How does a binder grip a surface where charged and oily side chains sit side by side? This site, on a ribbon-helix-helix domain-containing protein from Azospirillum, is mostly helical and mixes glutamates, arginines and lysine with tyrosines and aliphatic residues. A partner must cover the nonpolar parts without stranding the charges.

The target: MICRNIRVNGRRTSLRMEQDIWDAVDDVARRRCLSVTELVSEIDNQRGNAGLTAELRVYVLGYYRKVIDRLDSYGMTRAAMIRSSEHAAEHTTLQ

The starting binder, a nanobody: QVQLQESGGGLVQAGGSLRLSCAASGITLSKNLMAWYRQTPGKQRERIAIILRKGNTDYVDSVKGRFTISRDDAKNTMYLQMNSLIPEDTAVYYCNLHPIYSPPWDDFWGRGTQVTVSS

The two are predicted to dock like this:
Amino acid sequence: MICRNIRVNGRRTSLRMEQDIWDAVDDVARRRCLSVTELVSEIDNQRGNAGLTAELRVYVLGYYRKVIDRLDSYGMTRAAMIRSSEHAAEHTTLQ
Amino acid sequence: QVQLQESGGGLVQAGGSLRLSCAASGITLSKNLMAWYRQTPGKQRERIAIILRKGNTDYVDSVKGRFTISRDDAKNTMYLQMNSLIPEDTAVYYCNLHPIYSPPWDDFWGRGTQVTVSS
Repeated sequence: MICRNIRVNGRRTSLRMEQDIWDAVDDVARRRCLSVTELVSEIDNQRGNAGLTAELRVYVLGYYRKVIDRLDSYGMTRAAMIRSSEHAAEHTTLQ
Repeated sequence: QVQLQESGGGLVQAGGSLRLSCAASGITLSKNLMAWYRQTPGKQRERIAIILRKGNTDYVDSVKGRFTISRDDAKNTMYLQMNSLIPEDTAVYYCNLHPIYSPPWDDFWGRGTQVTVSS
């Protein structure tokens, strides 16, 4: 567990999370062109009853799952195109 | 369906002021973070000001004290008040909306408005 002091919406806040989670927070902030302070503050602005660190863990997981879903969609589209080409080639060969 | 439209750009003499507007349709600005970017030819787009959902703001050092980002929730419009303009502020200015829970490829951008500061 790594403790970082973050200014969250103007308040100094001490947050403890695993190194891998901090790495994910840093990575997602960079990818969104936000500072960690900006990202954490906006998550704090929109969280419900969940604690800030719990919401941050859920948020970064959700971010990567959306990326995976998009990559899977590209993969399924490519597989469908390959399967269609194989089907067309098969019909041509039988002719 | 989300549209962002900038206005208020133009030609101004050094030391002058301009107020840029960004009107949004299809999305509520006050529920999202918004930013102003600018771009000069041959350079990457630079974020110069940001306003978070609860109204806290930040600026790049080169515009601090001269530029003010704000929004009018009733008009669903974001503003950039630019004072004490210098020729180095000459650029195309873009408004940007990037909902925090959207993937990075779902950014919304305006078309840009030219600001030209003559010496």

All structures and outcomes here come from computation, not experiment. Numbering is sequential along each chain, without an antibody scheme. Changed residues belong to the binder, and the residues they touch to the target. Each variant is compared with its parent, the best design so far.

## L52Y, H98P, W105F, D107N

In the binder's CDR2 loop, L52 rests on target S41. In CDR3, H98 hydrogen-bonds to R32, W105 lies against V67 and R70, and D107 has no steady partner. Is this variant predicted to outperform the parent?

No, it does far worse, and no reliable pose emerges. Proline may distort CDR3, or tyrosine may crowd the surface, but we cannot tell.

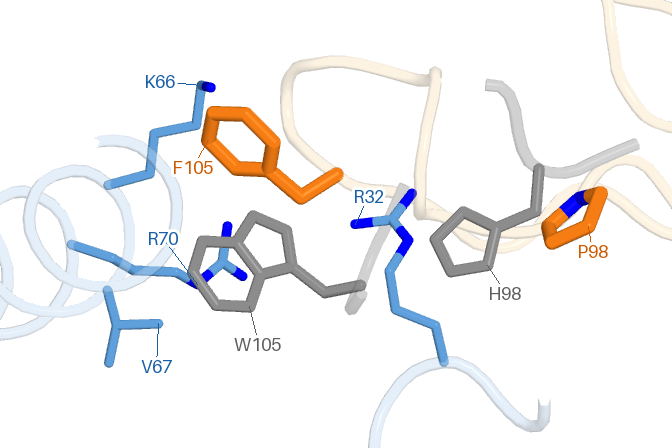
W105F and H98P, overlaid on the parent's pose near R32, K66, V67 and R70, with old side chains gray, new ones orange and target residues blue. Dashes in these pictures mark polar contacts in a single prediction; only those that persist from model to model count as bonds in the text.

## I100L, Y101K

I100, in CDR3, packs against target L39, E42 and Y59. Y101 touches I43, Q46 and Y59 and hydrogen-bonds to E55. Does changing both raise predicted affinity, lower it or leave it alone?

It lowers it. Leucine trades L39 for I43, and lysine keeps only the backbone bond to K66. Losing the ring's packing without pairing with E55 is a plausible cost.

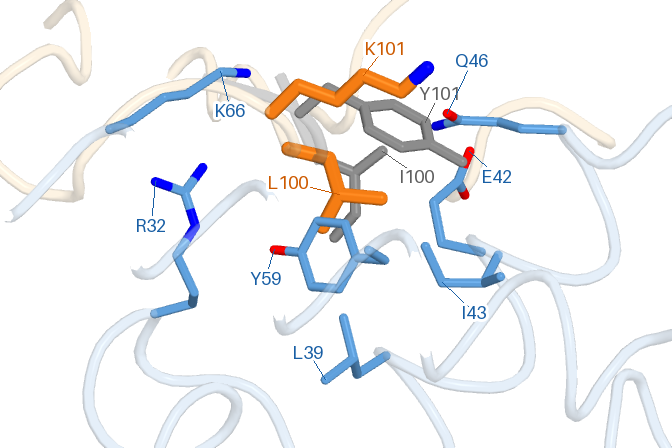
I100L and Y101K among L39, E42, I43, Q46 and Y59.

## L52Y, H98W, S102D, P104R

L52 touches target S41, H98 and the S102 backbone bond to R32, and P104 sits on Y63. Would this swap improve modelled binding?

No, it is a large setback, with no trustworthy pose. The added bulk and charge may not fit, though no contacts are available to show it.

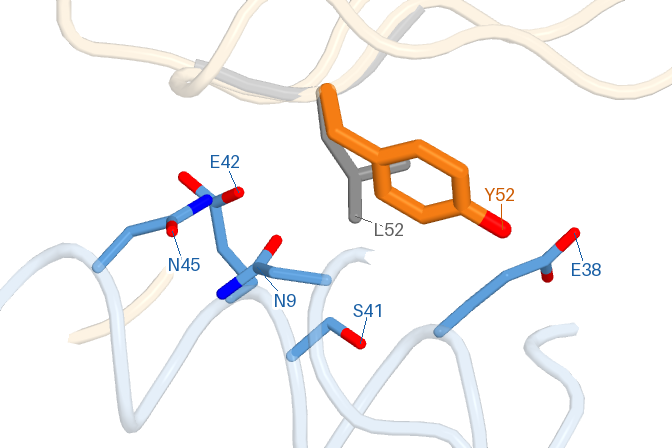
L52Y, overlaid on the parent's pose beside E38, S41 and E42.

## N56I, D58N

In CDR2, N56 hydrogen-bonds to target N9, while D58 sits near the similarly negative E38. Can this variant out-bind the parent in the model?

Yes, by a wide margin, and it becomes the parent. I56 packs on N9, and N58 hydrogen-bonds to E38. Replacing repulsion with a bond from a similarly sized amide is the likeliest gain, although the changes come together.

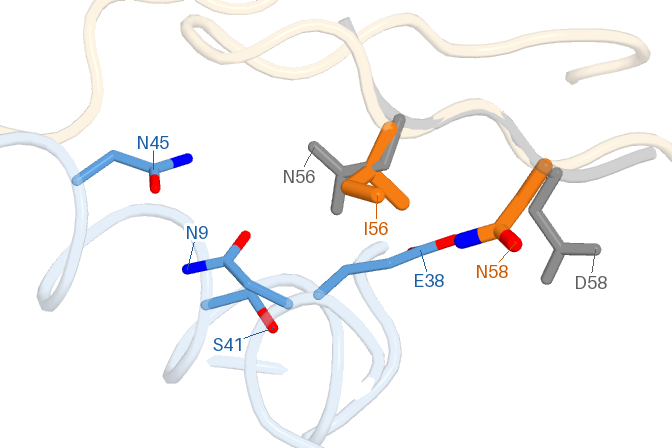
N56I and D58N beside N9 and E38.

## R53T, P99A, Y101R, P103L

R53, in CDR2, touches target E42, N45 and Q46. P99 bonds through its backbone to R32, Y101 spans I43, Q46, E55 and Y59, and P103 touches K66. Is it correct to expect stronger binding?

It is, and all these changes carry forward. T53 adds a side-chain hydrogen bond to E42, A99 keeps the backbone bond, and R101 forms a salt bridge with E55. L103 spreads over Y63, K66 and V67. The extra bonding and nonpolar cover could both contribute.

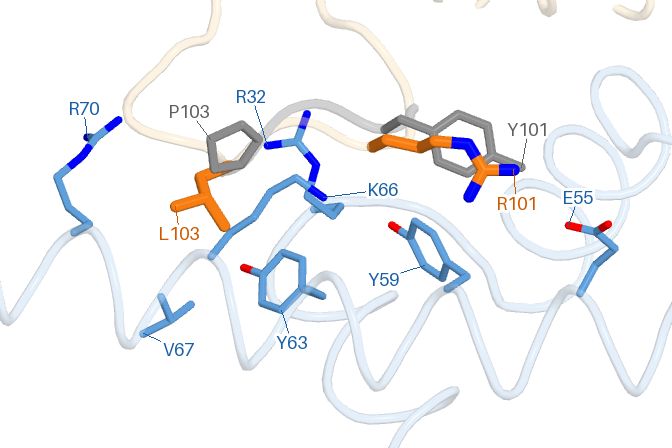
Y101R and P103L near E55, Y59, Y63, K66 and V67.

## T53R, N58D, H98P, D107N

T53 bonds to target E42, N58 to E38, and H98 to R32, with which D107 now forms a salt bridge. Is the expected effect on affinity favorable, unfavorable or neutral?

Strongly unfavorable, so the parent stays. R53 loses the side-chain bond to E42, D58 again faces E38, and P98 and N107 largely abandon R32. Several polar losses probably add up.

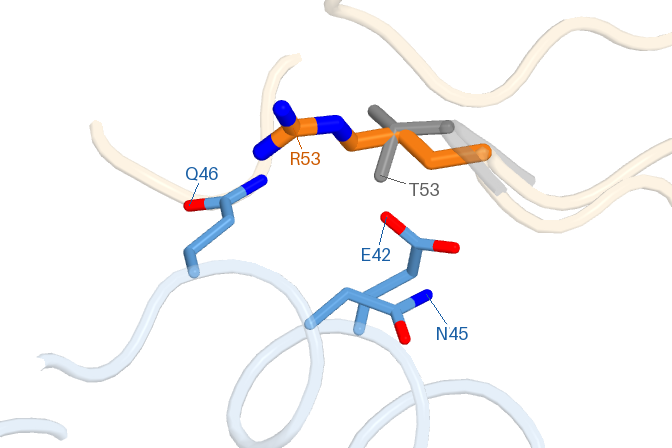
T53R beside E42, N45 and Q46.

## L33I, R101Y

L33, in CDR1, rests on target E42, while R101 pairs with E55 and packs on Y59. Would trading the parent for this variant improve predicted binding?

No, it is a lateral move and is not kept. I33 still touches E42. Y101 hydrogen-bonds to E55 and regains I43 and Q46, so broader packing seems to offset the lost salt bridge.

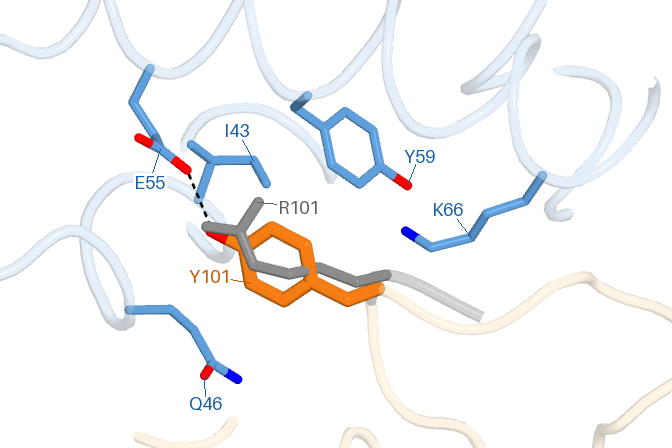
R101Y among I43, Q46, E55 and Y59.

## L33K, L52F, K54R, I56F

L33 touches target E42. In CDR2, K54 lies on N45, L52 skims the helix from E38 to N45, and I56 grazes N9. Can this variant beat the parent's computed binding?

No, it falls far short and has no dependable pose. Every replacement is longer or bulkier, so crowding is possible, but the cause remains open.

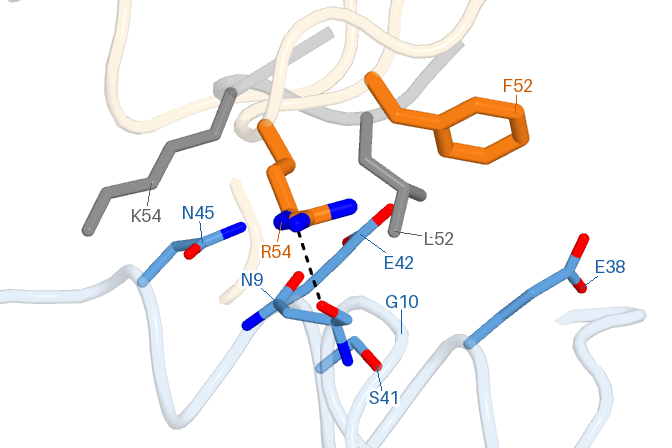
K54R and L52F, overlaid on the parent's pose near E38, S41, E42 and N45.

## L52F, N58D, R101Y, W105F

L52 skims the target's E38 helix, N58 bonds to E38, R101 pairs with E55, and W105 brushes V67 and R70. Is this variant predicted to do better?

No, it does much worse. F52 packs on E38, S41 and E42, Y101 regains its broad contacts, and F105 only grazes R70. D58 again confronts E38, and binder R47 loses its bond to the C33 backbone. Repulsion is a likely culprit, though every variant with an aromatic at 52 has also fared badly.

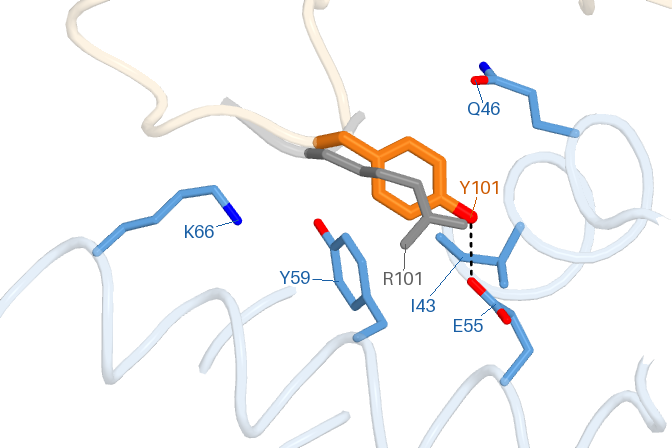
R101Y beside I43, Q46, E55, Y59 and K66.

## T53R, H98A, A99P, R101Y

T53 bonds to target E42, H98 and the A99 backbone to R32, and R101 to E55. Does predicted affinity rise, fall or hold?

It falls. R53 gives up the side-chain bond to E42, P99 keeps its backbone bond, and Y101 packs as before. A98 hardly reaches R32, and binder D107 loses its salt bridge there. Either site could account for the decline.

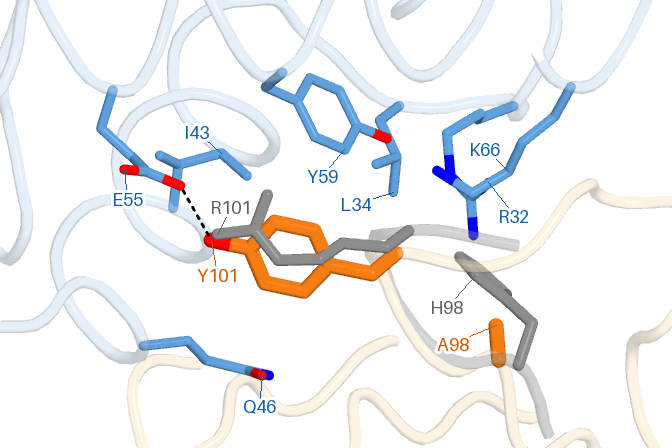
R101Y and H98A near R32, Q46, E55 and Y59.

## L33I, T53R, H98L, L103P

L33 and T53 meet target E42, H98 bonds to R32, and L103 covers Y63, K66 and V67. Would this exchange improve modelled binding?

No, it is a severe setback. I33 adds contact with L34, but R53 and L98 lack their predecessors' side-chain hydrogen bonds. P103 touches only K66, and binder D106 loses its salt bridge with R70. Uncovering the nonpolar patch probably compounds the polar losses.

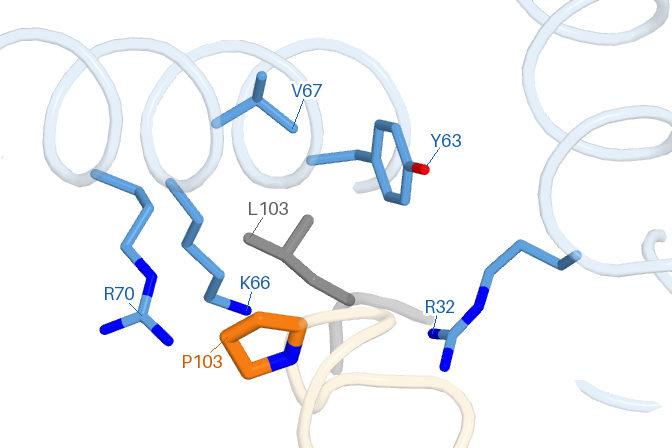
L103P beside Y63, K66 and V67.

## L29I, L33I, H98A, R101Y

L29, in CDR1, has no steady partner. L33 touches target E42, H98 bonds to R32, and R101 pairs with E55. Can this variant out-bind the parent in the model?

Yes, it can, and it becomes the parent. I29 stays off the target, I33 keeps E42, and Y101 engages Q46, E55 and Y59. A98 barely reaches R32, while binder I100 now packs there and T53 bonds to N45.

Since L33I with R101Y only tied, the gain points to L29I or H98A, although contacts do not clearly explain it. Histidine's bond is evidently dispensable, which shifts suspicion for the earlier H98A variant's loss toward T53R or A99P.

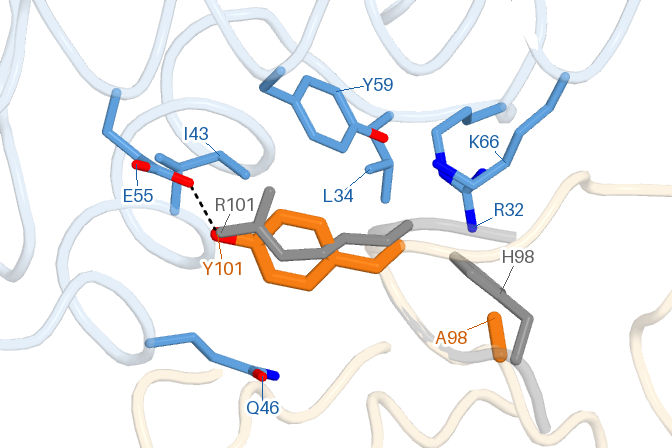
R101Y and H98A with R32, Q46, E55, Y59 and K66.

## T53I, L103E

T53 hydrogen-bonds to target E42 and N45, and L103 covers Y63, K66 and V67. Is it correct to expect tighter binding here?

No, the prediction is far worse. I53 packs against E42, N45 and Q46 but has no hydroxyl to offer. E103 scarcely touches K66, despite their opposite charges. Each position apparently receives the chemistry that would suit the other.

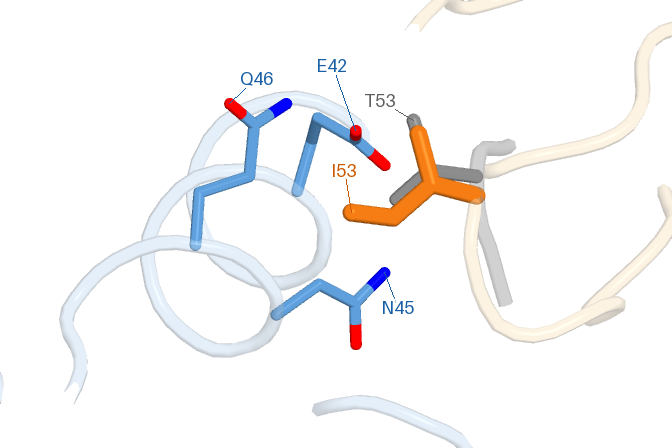
T53I beside E42, N45 and Q46.

## I100L, D107V

I100 nestles among target R32, L39, E42, I43, Q46 and Y59, while D107 only grazes R32. Is this pair predicted to help, hurt or make no difference?

It hurts. L100 loses packing on R32 and L39, V107 has no steady contact, and binder Y101 loses its bond to E55. With D107 already peripheral, leucine's different branching is the likelier cause.

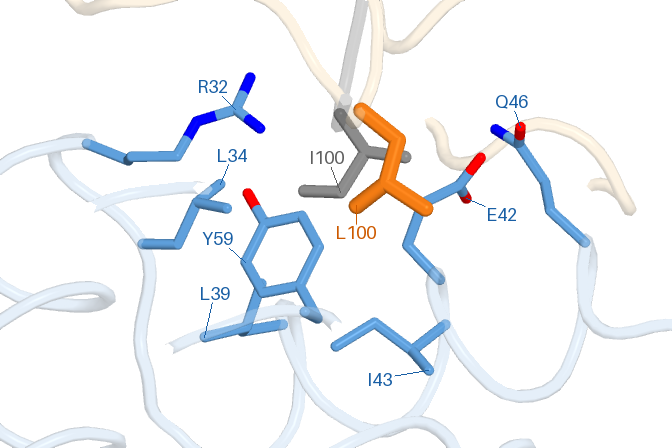
I100L among R32, L39, E42, I43 and Y59.

## I50L, L103F

I50, in CDR2, packs on target E38, and L103 on Y63, K66 and V67. Would adopting these changes improve computed binding?

No, it is a step back. L50 keeps E38, but F103 leaves the patch and only brushes R32. The rigid ring probably cannot settle where leucine does, so being hydrophobic is not enough.

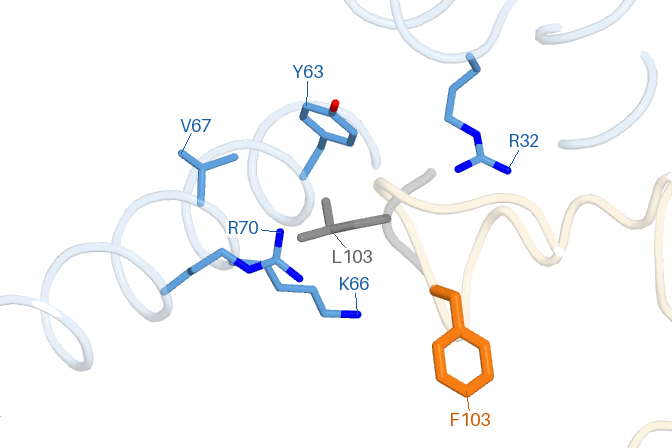
L103F near R32, Y63, K66 and V67.

## I56L, I100V, S102E, P104W

I56 touches target N9, and I100 fills the space around L39 and Y59. The S102 backbone bonds to R32, and P104 rests on R32 and Y63. Can this variant surpass the parent's predicted affinity?

No, it falls short. L56 keeps N9, but the smaller V100 packs only on E42 and Y59. E102 has no steady partner, and W104 loses Y63. A looser CDR3 fit is the probable reason.

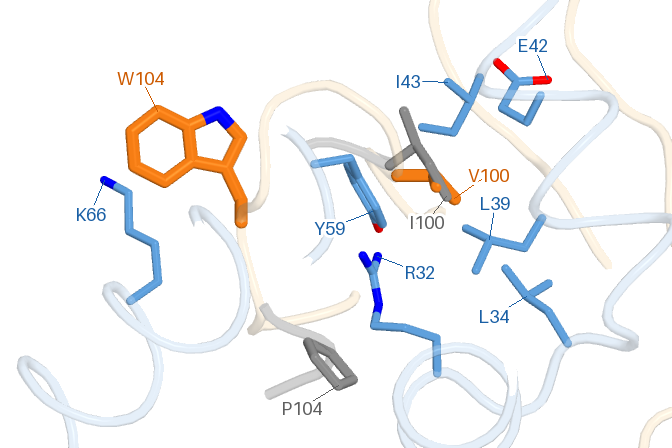
I100V and P104W near R32, L39, E42 and Y59.

## I100Q, Y101N

I100 and Y101 together cover target L39, I43, Q46 and Y59, with Y101 also bonding to E55. Is this variant predicted to outperform the parent?

No, it underperforms badly. Q100 hydrogen-bonds to E42 and Q46, while N101 keeps only the backbone bond to K66. The new polar bonds seem a poor trade for the lost nonpolar packing.

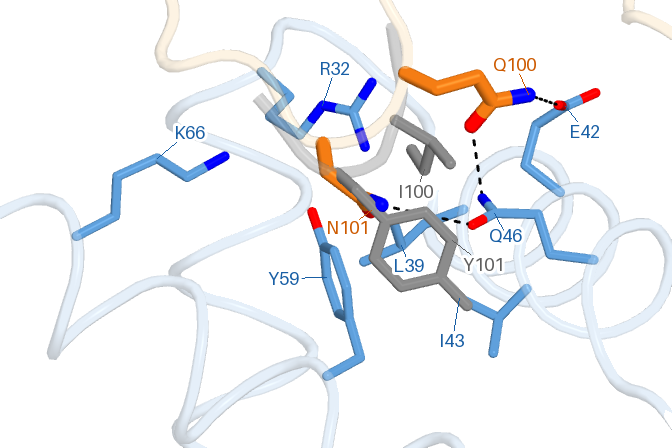
I100Q and Y101N among L39, E42, I43, Q46 and Y59.

## What does this target want?

The best design is the L29I, L33I, H98A, R101Y variant, which also inherits R53T, N56I, D58N, P99A and P103L. It is predicted to bind far better than the start, with a confidently modelled interface.

Its sequence: QVQLQESGGGLVQAGGSLRLSCAASGITISKNIMAWYRQTPGKQRERIAIILTKGITNYVDSVKGRFTISRDDAKNTMYLQMNSLIPEDTAVYYCNLAAIYSLPWDDFWGRGTQVTVSS

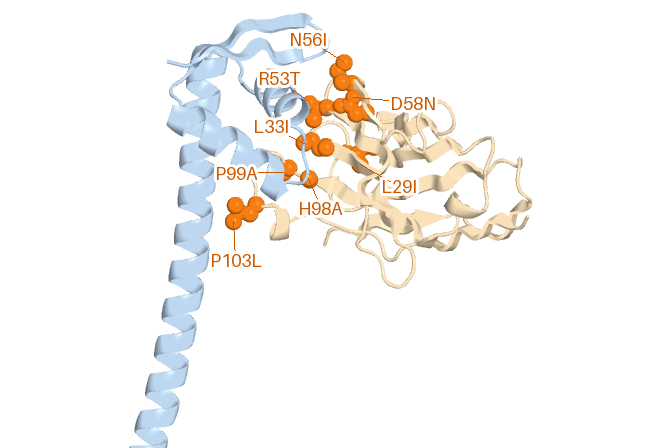
The final complex, with the target pale blue, the binder pale orange and side chains that differ from the start as orange spheres.

The predictions favor a closely fitted, largely nonpolar CDR3. Binder position 100 prefers isoleucine against target L39, I43 and Y59, and 103 prefers leucine over Y63, K66 and V67. Position 101 takes tyrosine or arginine, both of which cover Y59 and reach E55. P104 and W105 extend the packing, while backbone bonds from 99 and 102 hold target R32.

Along the target's acidic stretch, the predictions favor compact hydrogen-bonding side chains in CDR2: threonine at 53 for E42 and N45, and asparagine at 58 for E38. Framework R47 supplies a salt bridge to E38, and I56 rests on N9.

They disfavor negative charge at 58, aromatics at 52, proline at 98, and departures from I100 or L103. Because every variant combines changes, these preferences are inferences from recurring patterns, and real binding remains untested.